# Fitting an antibody to an ArsR/SmtB regulator

How do you grip a protein surface made mostly of groups that are content in water? Arginines, histidines and small polar side chains give up their solvent on binding, and a binder has to offer something in exchange. That is the problem on our target, an ArsR/SmtB family metalloregulatory transcription factor from the Bacillus amyloliquefaciens group.

Here is the target: MEKAEINHIIDFLKLLSDKSKFKILILLSHKKMYANEIAEQLNLTNATISHHMRILTLQGLVESTRNQNKTYYYLNSSKFDSLLNGLLKKFKAVPGLDGDE

And here is the starting antibody Fv: VH: EVKLHQSGAELVNPGASVKISCKAPGYSSTLGLIEWVKQRPGHGLEWIGEINSSSGKTNYNEKFKDKATFTADTSSNTAYMQLSSLTSDDSAVYYCAKYDYPYWGQGTTVTVSS VL: DIELTQSPSSMYASLGERVTITCKASQDVDDEVNWFQQKPGKSPKTLIYHATLLEDGVPSRFSGSGSGQDYSLIISSLEFEDMGIYYCLQYDSIPDTFGGGTKLELK

The two are predicted to dock like this:
């Protein structure tokens, strides 16, 4: 139960530790974007963005939709918030003394 | 190994309908944007269309808009494709895949008997 | 619809040979090309995505190159397990479209 939740939080932190993935998530928290727009703003190649987006979508943090024959990406806000809140909850609990598990 | 699991093979009569499922077993996340592909021997691969499993939005290949209907169930993390008014031309293997095709389902064989 | 023309449609090659398979699109597809392998009775397995990026777990003897309308899949040194049918796929514009396939057989 708690072990699986901690593993999800650790995977989330690993993704955030990548500077490019972190910047991508910040951009997508503000608006939906096409891959080439992300590449332009971050001064990265389209191939590099494609690699990051593949990982972020497989992890469920980013979703994609095709509109007018172009793919745009947006943040999975509910999953992002859930992971962030789960992280905050772990740091608020006093180990071994609090029954709010 | 298989990261998208499809429902089993179907043997059906002409004029019937079939509903194929596509599920991501063992994942905690959404299916995302799911692609559906038809493969017939000697006819190559044809894109049927796609569904955004979260929003339910679809894009259909014009060739299949009157043949296929996509749905998704977010609670079960499962996408569906229904094929209607089946004919022998619909006998094929049908695949689901995630957008940009990182991996494919194992395929579902549909055989329309005479 | 974007047409993908694969060449050759079939070929024979010896173990250890360098194999090149080409895919020509009817218009620029902005490197949104995947290559996949299919063995008899099996589902497709993606080898290369975004024209040049190696899928995780795929042997490094596979590589992709190209841009615009012209793309290639390269096997640097053919191994027995590489027999099968290879397809290119574009996902730049809906409908997604596939090349006709290249059947690779051992000489």
């Amino acid at each position: 139960m708690e072990k699986a939740e901690i593993n999800h939080i650790i995977d989330f932190l690993k993704l955030l530790s990548d500077k490019s993935k972190f910047k991508i998530l910040i951009l997508l928290s503000h608006k939906k974007m096409y891959a080439n727009e992300i590449a332009e703003q971050l001064n990265l190649t389209n191939a590099t963005i494609s690699h990051h987006m593949r990982i972020l979508t497989l992890q469920g943090l980013v979703e994609s939709t095709r509109n007018q024959n172009k793919t745009y990406y947006y943040l999975n806000s509910s999953k992002f918030d859930s992971l962030l809140n789960g992280l905050l909850k772990k740091f608020k609990a006093v180990p071994g003394l609090d029954g709010d598990e | 190994e298989v990261k998208l699991h499809q429902s089993g093979a179907e043997l059906v009569n002409p004029g019937a309908s079939v509903k194929i499922s596509c599920k991501a077993p063992g994942y905690s996340s959404t299916l995302g944007l799911i692609e559906w592909v038809k493969q017939r021997p000697g006819h190559g691969l044809e894109w049927i269309g796609e569904i955004n499993s979260s929003s339910g939005k679809t894009n259909y290949n014009e060739k299949f808009k009157d043949k296929a209907t996509f749905t998704a169930d977010t609670s079960s993390n499962t996408a569906y494709m229904q094929l209607s008014s089946l004919t022998s031309d619909d006998s094929a293997v049908y695949y689901c895949a995630k957008y940009d095709y990182p991996y494919w389902g194992q395929g579902t064989t549909v055989t329309v008997s005479s | 619809d974007i047409e993908l023309t694969q060449s050759p449609s079939s070929m024979y090659a010896s173990l250890g040979e360098r194999v090149t398979i080409t895919c020509k699109a009817s218009q620029d597809v902005d490197d949104e090309v995947n290559w996949f392998q299919q063995k008899p009775g099996k589902s497709p397995k993606t080898l290369i995505y975004h024209a040049t990026l190696l899928e995780d777990g795929v042997p490094s003897r596979f590589s992709g190159s190209g841009s615009g309308q012209d793309y290639s899949l390269i096997i640097s040194s053919l191994e027995f397990e590489d027999m099968g049918i290879y397809y290119c796929l574009q996902y730049d514009s809906i409908p997604d479209t596939f090349g006709g396939g290249t059947k690779l057989e051992l000489k």

Every structure and binding effect you will meet is computed, and none is measured. Numbering runs sequentially along each chain, without a standard antibody scheme.

The site includes a helix carrying the target's H51, R54 and L58, and a hairpin carrying its E63, R66 and T71. We compare each trial with the baseline, the best design up to that point.

## Heavy-chain Y99N

We begin in CDR-H3, where heavy-chain Y99 lies against the target's R66 and T71 and hydrogen bonds to T71. The swap is to asparagine.

Introducing Y99N lowers the predicted affinity. The variant has no reliable pose, so we can only reason from what is removed. Asparagine can make hydrogen bonds, but it probably lacks the reach and the broad face that tyrosine presents to the hairpin. We keep the tyrosine.

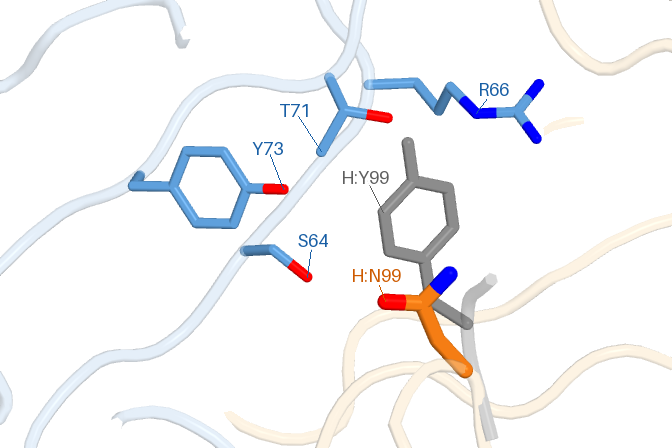
Heavy-chain Y99N near the target's S64, R66, T71 and Y73, with the old side chain gray, the new one orange and target residues blue. Only one of the repeated predictions is pictured each time, with dashes for its possible hydrogen bonds; some don't hold up in repeat predictions, and the text doesn't count them.

## Light-chain Y49N

Now try the same swap at light-chain Y49, a framework residue that hydrogen bonds to the target's H51 and rests against H51 and R54.

Carrying Y49N, the modelled complex appears less stable than the baseline, and its arrangement is uncertain. An aromatic ring is a good partner for the flat groups of histidine and arginine, and a small amide is likely a poor substitute. This tyrosine stays too.

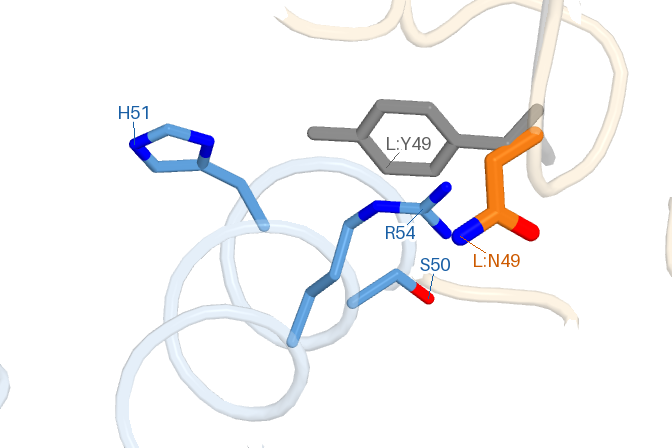
Light-chain Y49N, laid onto the earlier pose, beside the target's S50, H51 and R54.

## Heavy-chain S54G

In CDR-H2, heavy-chain S54 hydrogen bonds to the target's E63. Glycine removes the side chain altogether.

Relative to the baseline, S54G seems to disfavor complex formation in the prediction. No dependable pose emerges. Perhaps E63 misses its donor, or perhaps glycine loosens the loop. We retain serine.

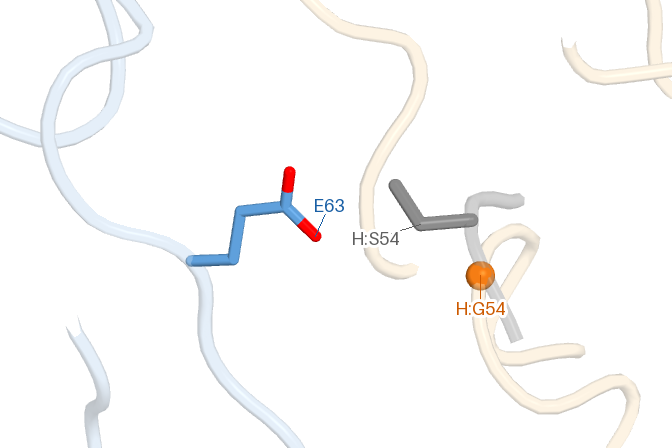
Heavy-chain S54G and the target's E63.

## Light-chain E55W

Light-chain E55, in CDR-L2, forms a salt bridge with the target's R54. Here we exchange it for tryptophan.

Predicted binding after E55W is weaker. We cannot place the variant with confidence. Tryptophan can stack on arginine in principle, but here the lost charge, the added bulk or both seem to outweigh that possibility. We set the swap aside.

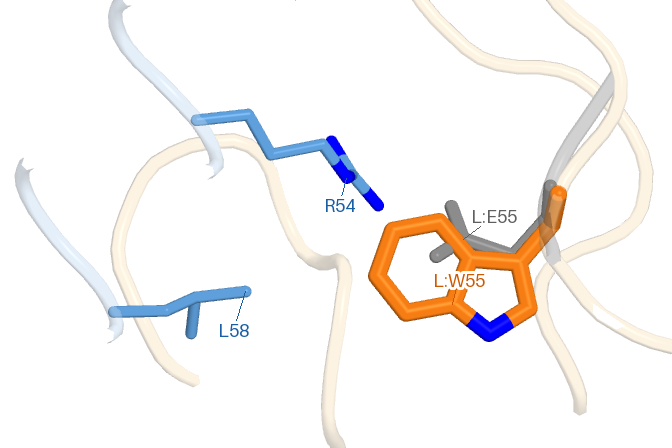
Light-chain E55W, laid onto the earlier pose, with the target's R54 and L58.

## Light-chain E55D

Stay with that glutamate and its salt bridge to R54, and this time shorten it to aspartate.

The E55D swap boosts the computed affinity, and it joins the baseline. D55 still pairs with R54. Farther off, light-chain I94 gives up its backbone hydrogen bond to the target's N69, and instead touches Q68 and bonds to it backbone to backbone. Taken with tryptophan, this suggests the position prefers a compact acid, although the shift at I94 may also contribute.

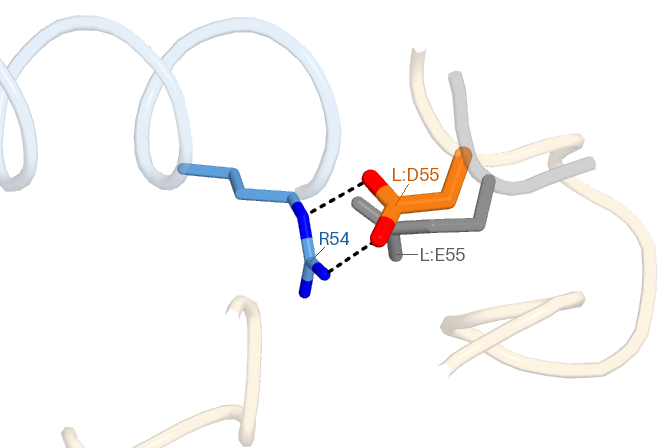
Light-chain E55D and the target's R54.

## Heavy-chain L33N + light-chain Y91T

Here two swaps arrive together. Heavy-chain L33, in CDR-H1, leans on the target's R66, while light-chain Y91, in CDR-L3, hydrogen bonds to that arginine through its backbone.

Introducing L33N + Y91T sharply decreases the predicted affinity, and no trustworthy pose remains. Both swaps remove nonpolar surface near R66, which might leave it poorly enclosed. This trial cannot divide the blame, and we take neither forward.

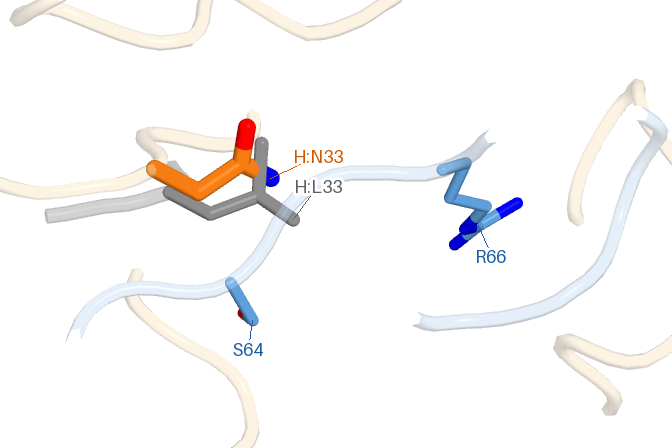
Heavy-chain L33N with the target's S64 and R66.

## Heavy-chain N52Q + light-chain Y91T

We again replace light-chain Y91, with its backbone bond to R66, now alongside a swap in CDR-H2. There, heavy-chain N52 hydrogen bonds to the target's T65 and Y74 and to the backbone of S64.

Carrying N52Q + Y91T, the complex is predicted to be more stable, and both swaps enter the baseline. Q52 keeps only the bond to the S64 backbone. T91 keeps the bond to R66, which needs no tyrosine ring. These contacts do not explain the gain, and we cannot credit either swap alone. Since Y91T is acceptable here, suspicion for the previous loss shifts toward L33N.

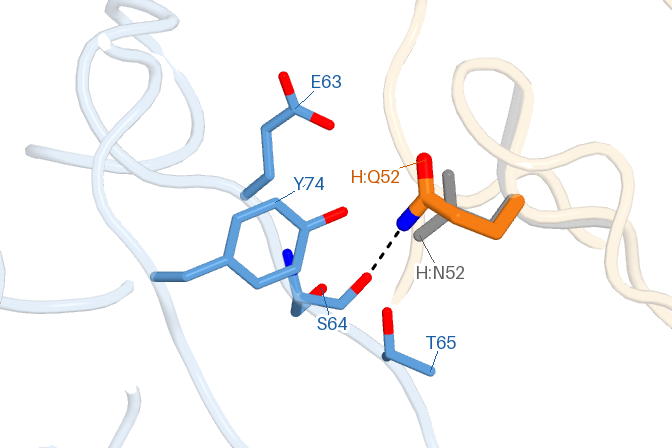
Heavy-chain N52Q with the target's E63, S64, T65 and Y74.

## Heavy-chain D100W

Back in CDR-H3, heavy-chain D100 holds the target's R54 through both a salt bridge and a backbone hydrogen bond. We put tryptophan in its place.

Relative to the baseline, D100W seems to strongly disfavor the modelled complex. The pose becomes uncertain. A likely reason is that R54 loses a counter-charge, with a large ring possibly crowding it as well. Aspartate stays.

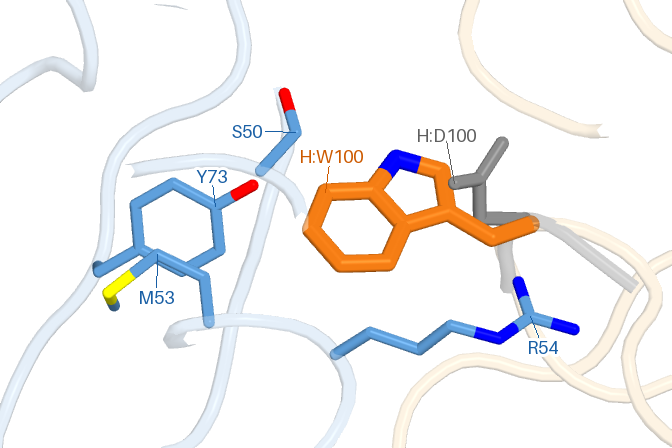
Heavy-chain D100W among the target's S50, M53, R54 and Y73.

## Heavy-chain S29Q

Heavy-chain S29, in CDR-H1, has no consistent contact with the target. Glutamine gives it a longer polar arm.

Predicted binding after S29Q is about the same. Q29 only grazes the target's K79, and such a glancing contact probably offers little over contact with water. The baseline keeps serine.

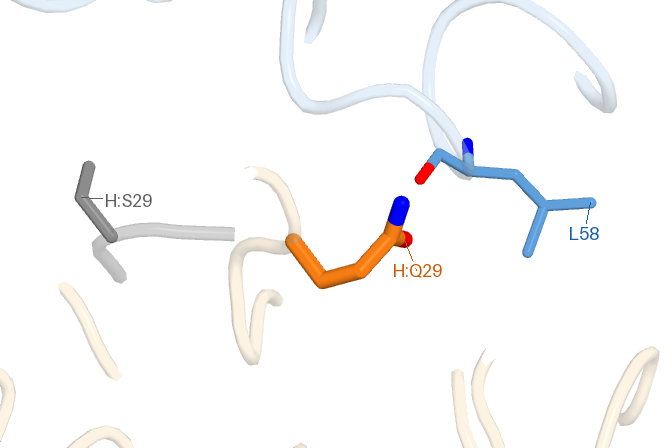
Heavy-chain S29Q and the target's L58, with the old binder laid onto the new pose.

## Heavy-chain Y101D

Heavy-chain Y101, in CDR-H3, just brushes the target's R54. Aspartate would put another negative charge near that arginine.

The Y101D swap severely compromises the predicted affinity and leaves no convincing pose. So faint a contact does not account for so large a loss. The ring may support the loop's shape, or a new acid may repel the neighboring heavy-chain D100. We keep tyrosine.

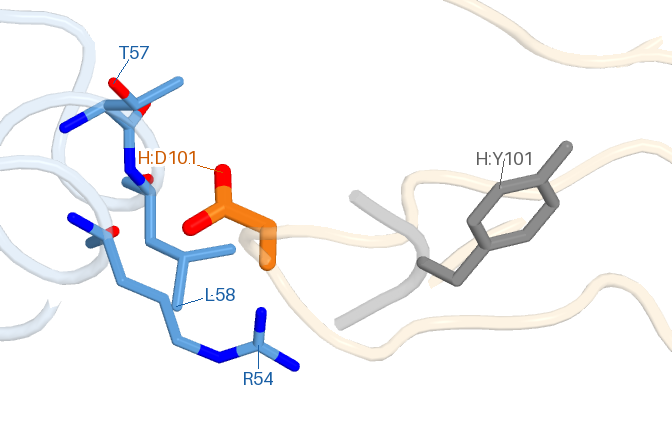
Heavy-chain Y101D, laid onto the earlier pose, near the target's R54, T57 and L58.

## Heavy-chain E50Y + light-chain T91V

Heavy-chain E50, in CDR-H2, lies against the target's R66 and forms a salt bridge with it. We make it tyrosine, and also turn light-chain T91, whose backbone bonds to R66, into valine.

Introducing E50Y + T91V greatly reduces the computed affinity, with no pose we can rely on. Valine resembles threonine in shape and could keep a backbone bond, so the missing acid is the natural suspect, but the pair cannot establish that. We discard both.

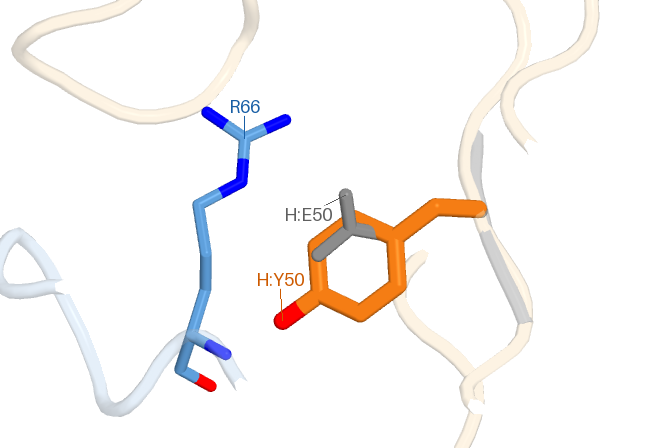
Heavy-chain E50Y, laid onto the earlier pose, with the target's R66.

## Heavy-chain E50Q

Now heavy-chain E50, the salt-bridge partner of R66, changes alone. Glutamine has nearly the same shape but no charge.

Carrying E50Q, the predicted complex appears far less stable than the baseline, and again the pose is unresolved. With size held almost constant, charge is the likely explanation, and that fits the tyrosine variant too. Heavy-chain E35 and light-chain D96 also pair with R66, yet apparently cannot compensate. Glutamate stays.

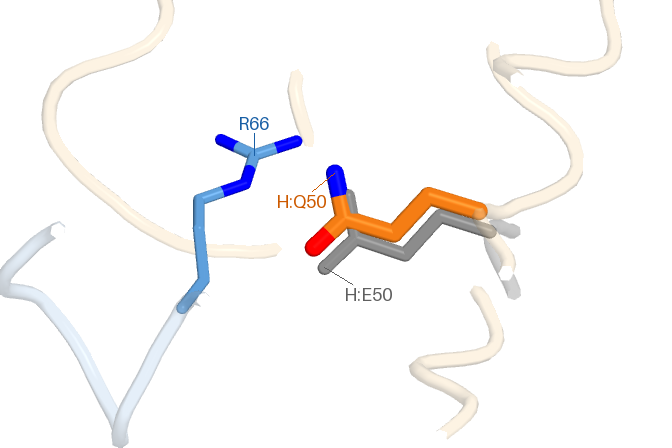
Heavy-chain E50Q, laid onto the earlier pose, with the target's R66.

## Heavy-chain Q52R

Heavy-chain Q52 hydrogen bonds to the backbone of the target's S64. Arginine is longer and positively charged, and the target has both E63 and R66 nearby.

Relative to the baseline, Q52R is predicted to disfavor complex formation heavily. We get no credible pose. Both neutral amides are accommodated here, so arginine may be too long, or may bring its charge too close to R66. We retain glutamine.

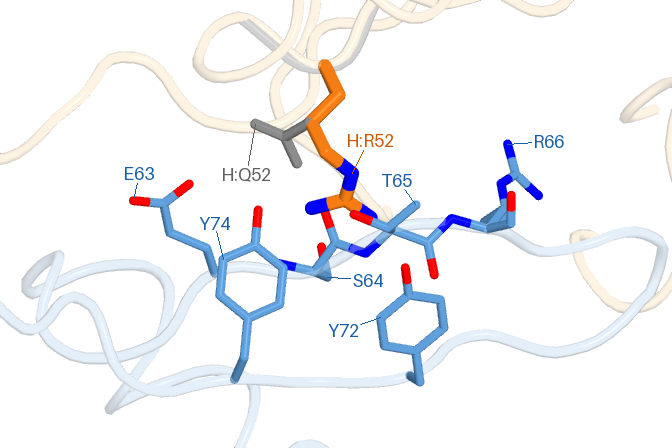
Heavy-chain Q52R with the target's E63, S64, T65, R66, Y72 and Y74.

## Heavy-chain T30H

Heavy-chain T30, in CDR-H1, makes only a passing contact with the target's N76. The swap is to histidine.

Predicted binding after T30H is stronger, and this becomes the baseline. H30 settles against the target's G60 and E63 and hydrogen bonds to E63, while heavy-chain S54 loses its own bond to that glutamate. Since one donor replaces another, the gain plausibly comes from the ring's added packing.

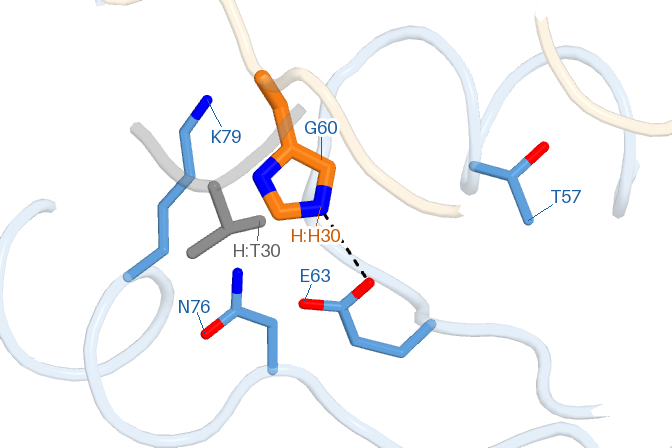
Heavy-chain T30H near the target's T57, G60, E63, N76 and K79, with the old binder laid onto the new pose.

## Heavy-chain P102W

Heavy-chain P102, in CDR-H3, sits against the target's R54 and L58. Tryptophan offers much more surface and lifts proline's restraint on the backbone.

The P102W swap badly compromises the modelled affinity. W102 still touches R54 and L58, and there are even new contacts: heavy-chain Y99 reaches the target's T57 and Y73, and light-chain D92 forms a salt bridge with its K70. But heavy-chain S28 loses its packing and hydrogen bond with the target's H8, and its backbone bond to K79. The bulky ring may shift the whole antibody, pulling CDR-H1 away. Proline stays.

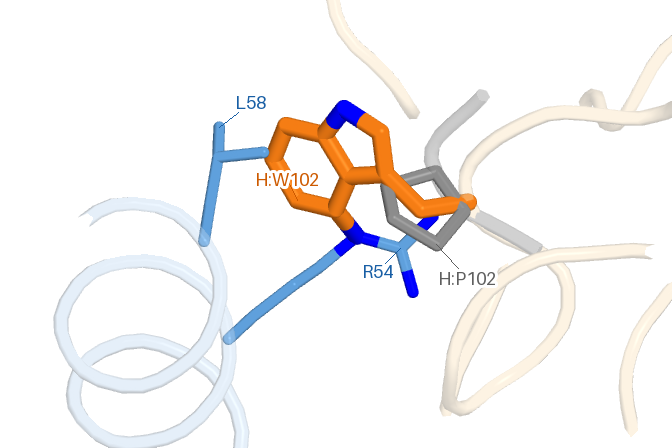
Heavy-chain P102W with the target's R54 and L58.

## Heavy-chain D100S

We return to heavy-chain D100, with its salt bridge and backbone bond to the target's R54, and try small, neutral serine.

Introducing D100S causes a large drop in predicted affinity. S100 hydrogen bonds to R54, but the salt bridge is gone. Heavy-chain S28 also lets go of the target's H8, and heavy-chain E35 loses its salt bridge to R66. Since small and large neutral replacements both fare poorly, the negative charge is probably what matters. We keep aspartate.

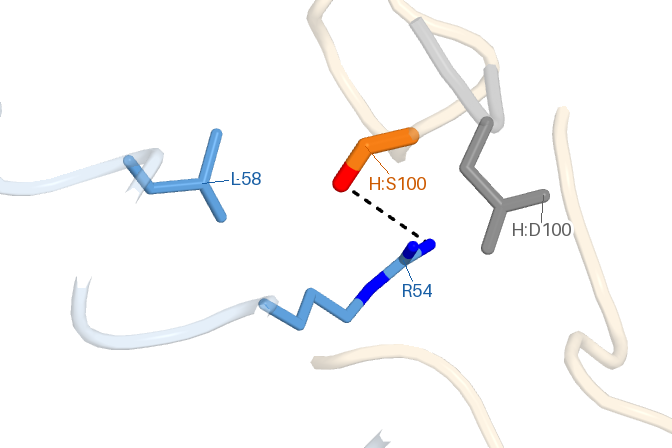
Heavy-chain D100S near the target's R54 and L58, with the old binder laid onto the new pose.

## What this target wants

The best design carries heavy-chain T30H + N52Q and light-chain E55D + Y91T. Its predicted binding is far better than the starting design's, and its interface is modelled with confidence.

Here is its sequence: VH: EVKLHQSGAELVNPGASVKISCKAPGYSSHLGLIEWVKQRPGHGLEWIGEIQSSSGKTNYNEKFKDKATFTADTSSNTAYMQLSSLTSDDSAVYYCAKYDYPYWGQGTTVTVSS VL: DIELTQSPSSMYASLGERVTITCKASQDVDDEVNWFQQKPGKSPKTLIYHATLLDDGVPSRFSGSGSGQDYSLIISSLEFEDMGIYYCLQTDSIPDTFGGGTKLELK

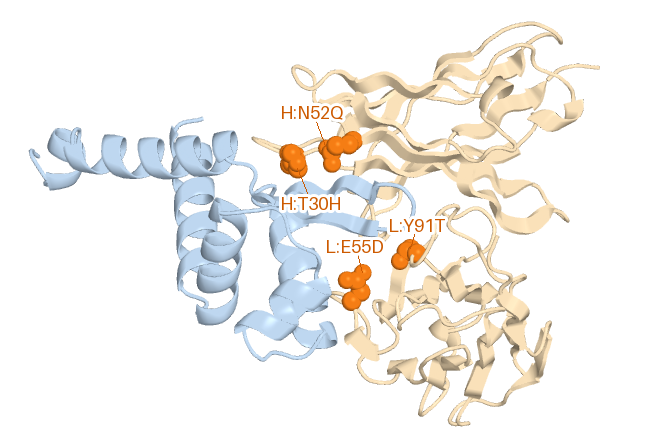
The final complex, with the target pale blue, the binder pale orange and side chains that differ from the start as orange spheres.

So what do the predictions favor? Above all, they favor acids placed against the target's R54 and R66. Heavy-chain D100 and light-chain D55 meet R54, while heavy-chain E50 and E35 and light-chain D96 surround R66, though E35 and D96 go untested.

Around those charges, they favor packing: tyrosines at heavy-chain 99 and light-chain 49, a compact proline at heavy-chain 102 against the target's L58, and probably leucine at heavy-chain 33. Along the strand, they favor a neutral amide at heavy-chain 52 for the target's S64 backbone, and histidine at heavy-chain 30 to cover and hydrogen bond to its E63.

They argue against neutralizing the tested acids, shrinking those tyrosines, or placing tryptophan beside R54. They also disfavor arginine at heavy-chain 52, glycine at heavy-chain 54 and aspartate at heavy-chain 101, which reminds us that even next to an arginine, an acid has to be in a position that suits it.